Q: What is the starting design, and how does it sit on its target?
The target is the RQC P-site tRNA stabilizing factor from Clostridia: MRLDKFLKVSRLIPRRAVAQDVLREGLVTVNGRPAKPATRVKPGDVVVLSLGHRTIKFEVVGLAEHVTAKEAPGLYRFLED
The binder is a nanobody: QVQLQESGGGLVQAGGSLRLSCAASERASDLEIMGWFRQGPGKEREFAAAISLSGGSTYYADSVKGRFTISRDNDKNTVYLQMNSLKPDDTAVYYCAADEQDLERLARDSIFYEYWGQGTQVTVSS

This is the structural model for those sequences.
């Protein structure tokens, strides 16, 4: 699944245009490698968002094309600060 | 979708107070958090305050802590930002933001909020 779509479907970054901008700015890695909007992700992948003032790290747990707001957090798991 | 409407902005002298309101008009029961961001002239948008609608936890930027108070009404449709001891540096467009997930640790970052208001201008004169 494209990373920009995953961020939207999981509601972690619910506005896809914002997710694409964050990715194009080089603020995201997948398994330590710089990511782009089209970067594919799968369960077990580790994603890191660098927001300047802090870093947010999560593991992809599952993929789905559509989920409810209550189901969406189940697609990922936050890792250590 | 969810629509957010800010009100209460205006012109005030330094040391004065204003109270901002943000009303959620549709699907307000789906919201888990509401908050305020601001953008001053020539500055980037920055976090001001947020409140969890489920747990009542409050979050403040260090620059406003002790001067600003976020609260909500009993029916969860409206969130207020009481701004006391205003300074010229508080001059900004204030934006209401909301999300259907309780953001907790993520509440301070604008990228995690889905819904946004149009903004209300606050101008603090010296």

A: All structures here are predictions, and every verdict on binding is computed from them rather than measured. Numbering is sequential along each chain, without an antibody scheme.

The binder relies on its CDR3 loop. Its L106, I111 and F112 cover a hydrophobic patch made of target L12, I13, V18, L51, I56 and F78. Binder E100 and D109 form salt bridges with target R11 and R54, respectively. Binder E114 rests on target P14, and framework residue W116 on target R15.

Q: Binder F112 lies against target L12, I13, L51 and I56. Would F112W leave binding unaffected?

A: No, predicted binding drops sharply, and the nanobody has no reliable placement. The larger indole probably does not fit.

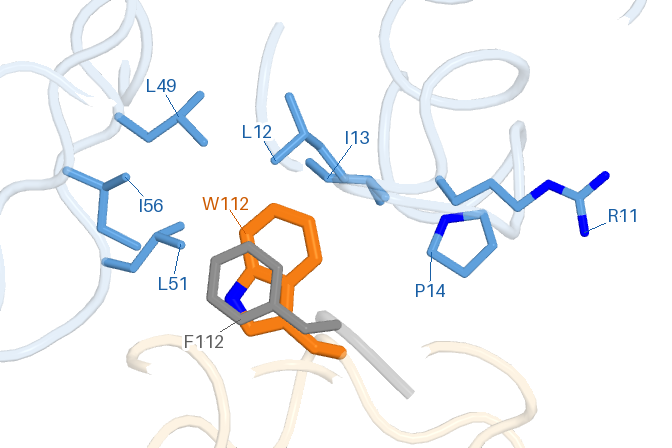
F112W, with the old side chain gray, the new one orange, and target residues including L12, I13, L51 and I56 blue. Here and below, any dashes link polar atoms that lie close in one sampled model; only those that persist from model to model count as bonds in the text.

Q: Binder Y113 hydrogen-bonds through its backbone to target R15. Could Y113N cost some grip?

A: Yes, the modelled grip loosens greatly, leaving no convincing complex. That bond does not explain the loss, since asparagine has the same backbone.

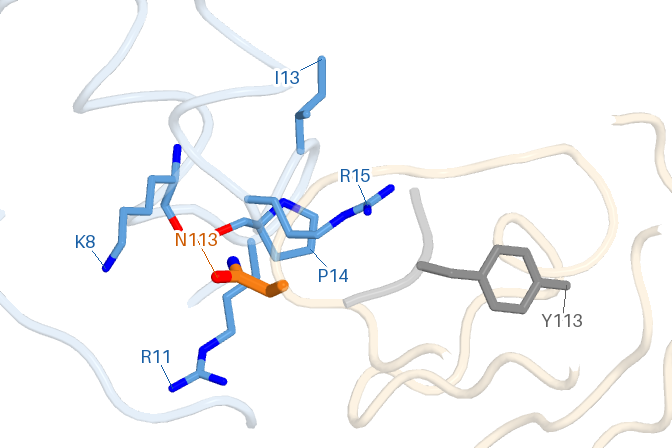
Y113N laid onto the earlier pose, with target P14 and R15.

Q: Binder I111 touches target I13, V18 and L51. Will the target be bound less tightly after I111W?

A: Yes, far less tightly in the prediction, with no dependable pose. Tryptophan is probably too bulky here.

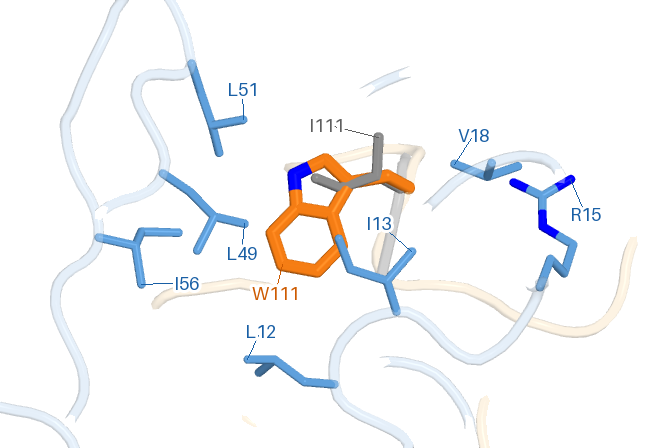
I111W laid onto the earlier pose, with target I13, V18 and L51.

Q: Besides its salt bridge, binder D109 touches target L51 and hydrogen-bonds to H53, while binder F112 sits on the hydrophobic patch. Would D109W+F112L be a gain or a loss?

A: A large predicted loss, with no clear docking. Losing the charge, the phenyl ring or both could be responsible.

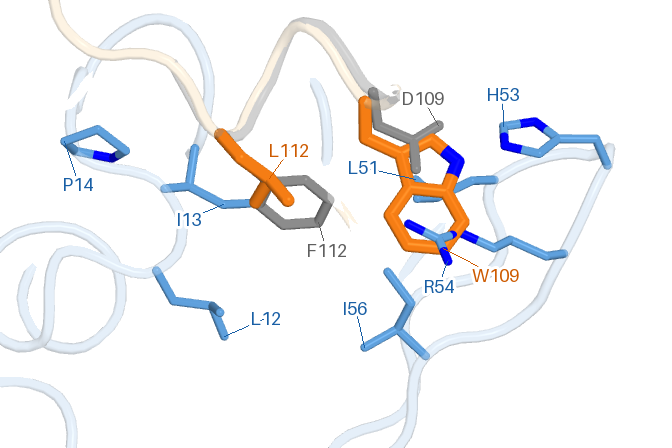
D109W+F112L laid onto the earlier pose, with target L51, H53, R54 and I56.

Q: Binder L103 has no steady contact with the target. Is it true that L103D would leave binding unaffected?

A: No, predicted binding rises, making this the best design so far. Binder D103 and R105 now meet target F78, and binder L106 reaches target L12, while binder I111 leaves target L51. Aspartate is no obvious partner for a phenyl ring, so it may help by settling the loop.

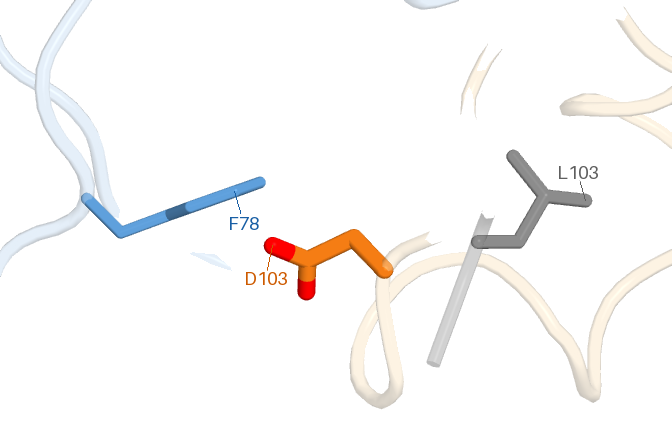
L103D with target F78.

Q: Binder D103 and R105 both touch target F78, and the R105 backbone hydrogen-bonds to target R54. Could D103M+R105N cost some grip?

A: Yes, the computed grip loosens greatly. M103 only grazes target L12, Y76 and F78, while N105 keeps the backbone bond but loses F78. Among other shifts, binder E114 gains a salt bridge to target R11, and binder F112 loses target I13. Poorer packing at F78 may matter, but neither mutation can be singled out.

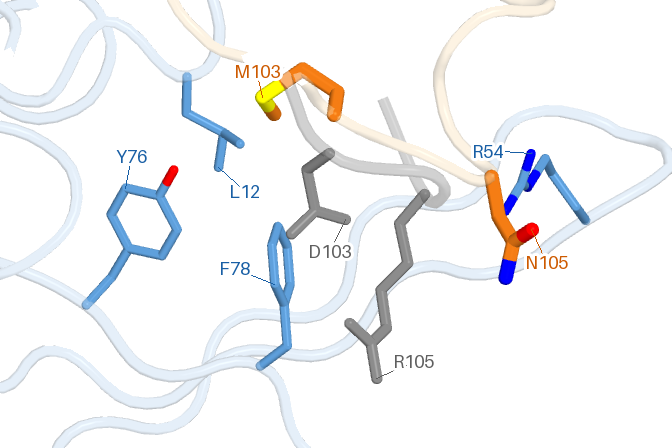
D103M+R105N with target L12, R54, Y76 and F78.

Q: In the best design so far, binder Q101 touches target P73 and hydrogen-bonds to Y76 and the S10 backbone. Will the target be bound less tightly after Q101L?

A: Yes, less tightly, as modelled. Leucine keeps the P73 contact but loses both hydrogen bonds, apparently with no new packing to compensate.

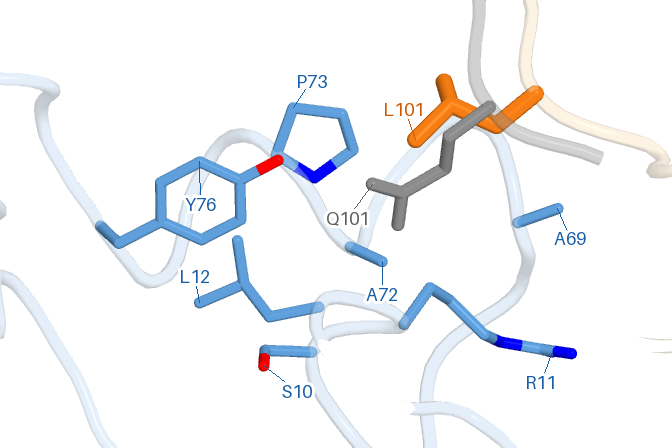
Q101L with target S10, P73 and Y76.

Q: Binder F112 now contacts target I13, L49, L51 and I56. Would F112I be a gain or a loss?

A: A large predicted loss, with the binder's placement uncertain. Since tryptophan also fares badly, the site seems to need phenylalanine's size and shape as well as its hydrophobicity.

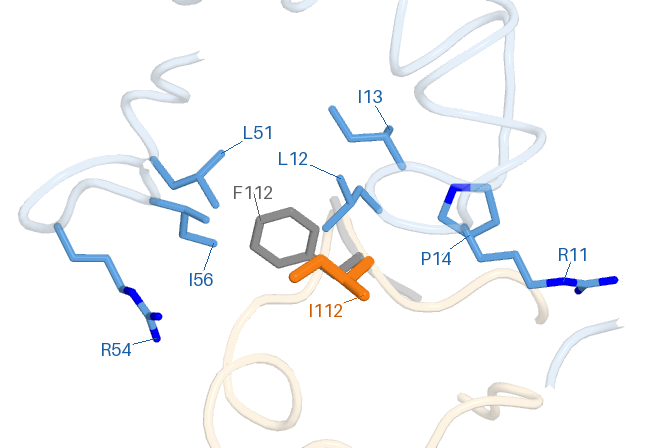
F112I with target I13, L51 and I56.

Q: Binder R108 only brushes target R54. Would R108K leave binding unaffected?

A: Yes, predicted binding is essentially unaffected, and the mutation is not kept. Lysine makes no lasting contact, and there is probably little to lose in a peripheral swap that preserves charge.

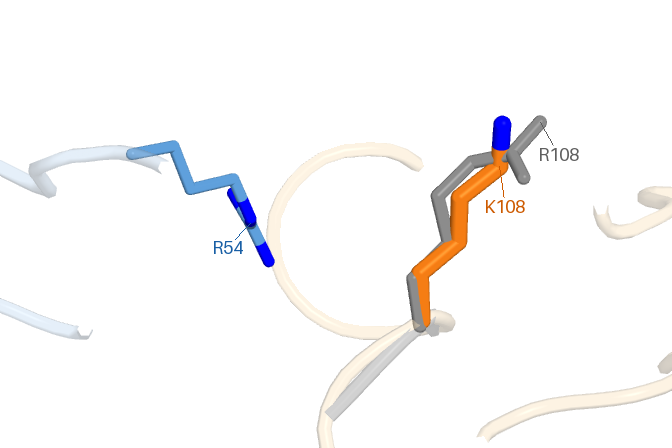
R108K with target R54.

Q: Binder D109 rests on target L51 and pairs with R54. Could D109G cost some grip?

A: Yes, the modelled grip loosens greatly, and no trustworthy pose emerges. Glycine removes the carboxylate and adds flexibility, either of which could unseat the loop.

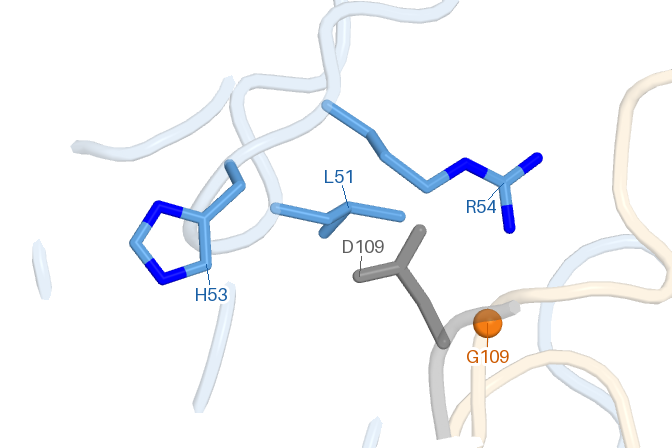
D109G with target L51, H53 and R54.

Q: Binder Y113 still has its backbone bond to target R15. Will the target be bound less tightly after Y113S?

A: Yes, predicted binding is far weaker, with no settled pose. The contacts again offer no explanation, but two small polar replacements faring badly suggest that the ring supports the loop's shape.

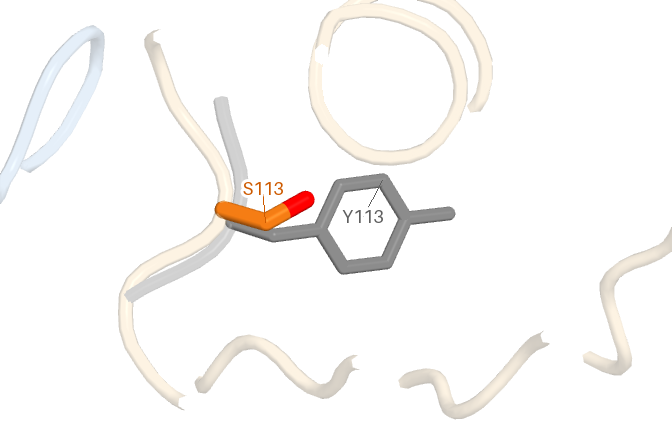
Y113S laid onto the earlier pose, with no target residue close enough to draw.

Q: Binder D30 in CDR1 and S52 in CDR2 make no steady target contact. Would D30S+S52R be a gain or a loss?

A: A predicted gain, and both join L103D in the best design so far. Neither new residue steadily touches the target, so contacts do not explain the gain, and neither mutation can take the credit alone.

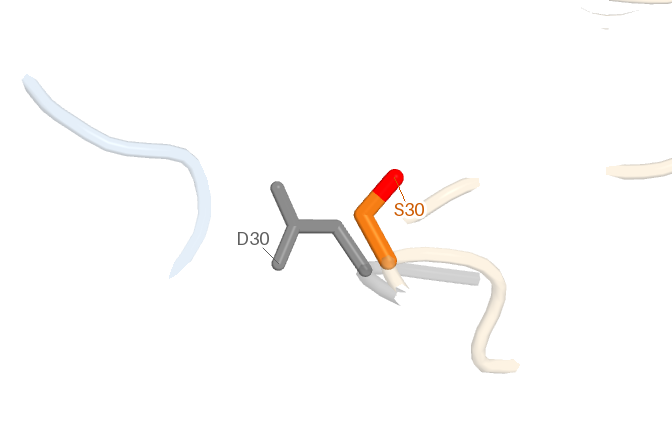
D30S, with no target residue close enough to draw.

Q: Binder D103 sits against target F78. Would reverting it with D103L leave binding unaffected?

A: No, computed binding drops sharply. Leucine loses F78, binder L106 shifts from target L12 to I56, and binder I111 returns to target L51. This supports the idea that aspartate influences how the loop sits.

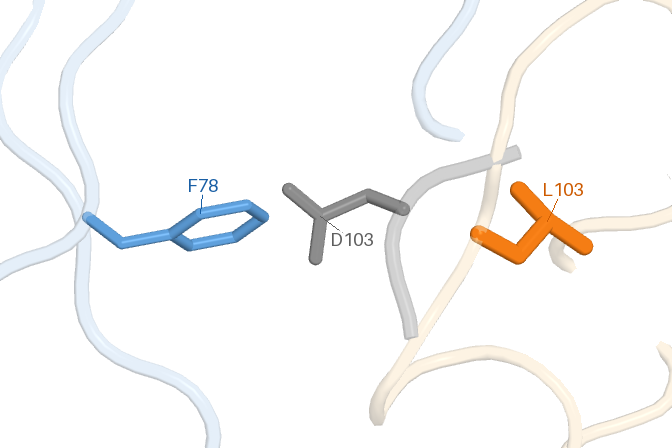
D103L with target F78.

Q: Binder E32 has no steady target contact, while Q101 now touches target R11 and P73 and hydrogen-bonds to the A69 backbone. Could E32Q+Q101M cost some grip?

A: No, the predicted grip stays about as before, and the pair is not kept. Q32 makes no steady contact, and M101 lies against target R11, A72 and P73. Methionine's packing, broader than leucine's, may offset the lost bond, though an effect of E32Q cannot be excluded.

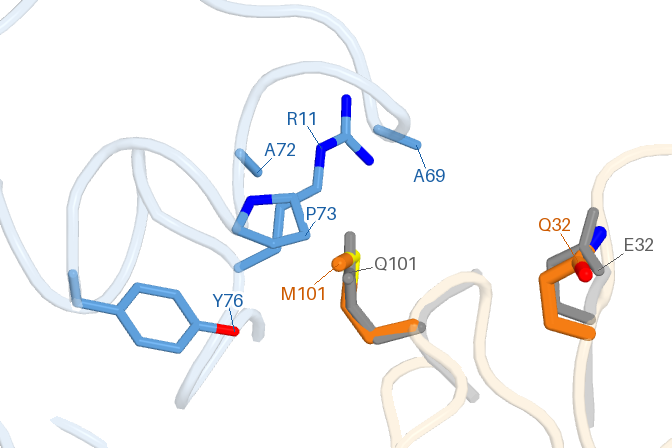
E32Q+Q101M with target R11, A69, A72 and P73.

Q: Binder D99 just grazes target P14. Will the target be bound less tightly after D99N?

A: No, more tightly in the prediction, so D99N joins the best design so far. N99 has no steady target contact, and binder L106 loses target L12, so the contacts leave this gain unexplained.

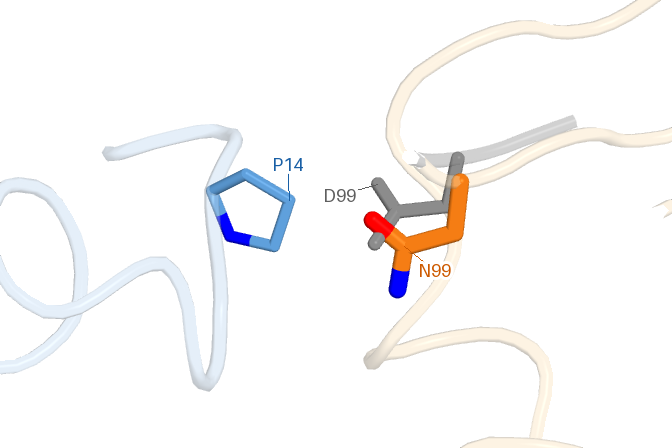
D99N with target P14.

Q: Binder R105 touches target F78 and bonds through its backbone to target R54. Would R105P be a gain or a loss?

A: A large predicted loss, although proline keeps both contacts. Binder Q101 trades its bond to target A69 for bonds to Y76 and the S10 and R11 backbones. Proline's rigid ring may distort the loop.

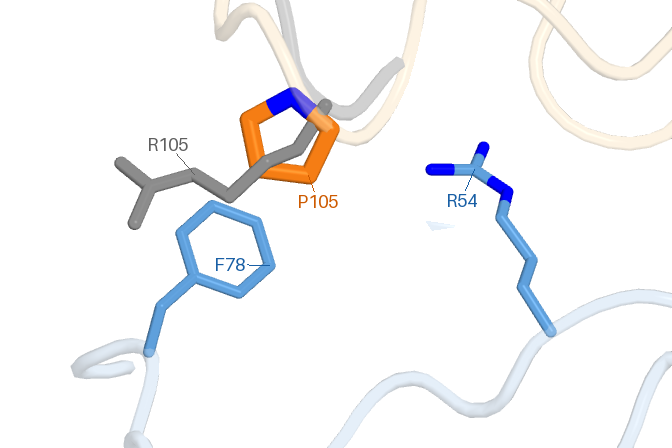
R105P with target R54 and F78.

Q: Which design is best overall?

A: The one carrying D30S+S52R+D99N+L103D. It is predicted to bind far better than the start, with a confidently modelled interface.
Its sequence is: QVQLQESGGGLVQAGGSLRLSCAASERASSLEIMGWFRQGPGKEREFAAAIRLSGGSTYYADSVKGRFTISRDNDKNTVYLQMNSLKPDDTAVYYCAANEQDDERLARDSIFYEYWGQGTQVTVSS

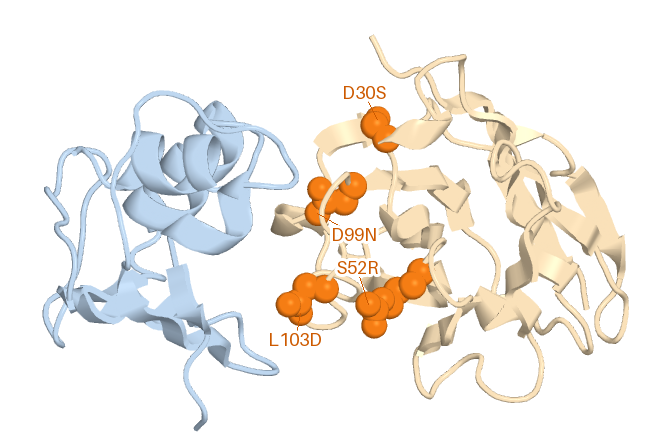
The final complex, with the target pale blue, the binder pale orange and the side chains changed by D30S+S52R+D99N+L103D as orange spheres.

Q: What does this target want from a binder?

A: The predictions favor a CDR3 with closely fitting hydrophobic side chains: phenylalanine at 112 against target I13, L49, L51 and I56, and isoleucine at 111 against target V18 and V22. They favor aspartate at 109, pairing with target H53 and R54, and tyrosine at 113. Aspartate is preferred at 103, where it joins binder R105 and L106 on target F78.

Glutamine suits binder position 101, and methionine may be tolerated. Binder E100, E114 and W116 also make contacts, but no mutation tests them. Away from steady contacts, the predictions favor D99N and the pair D30S+S52R.

They argue against tryptophan at 111 or 112, isoleucine at 112, glycine at 109, small polar residues at 113, leucine at 101 or 103, and proline at 105.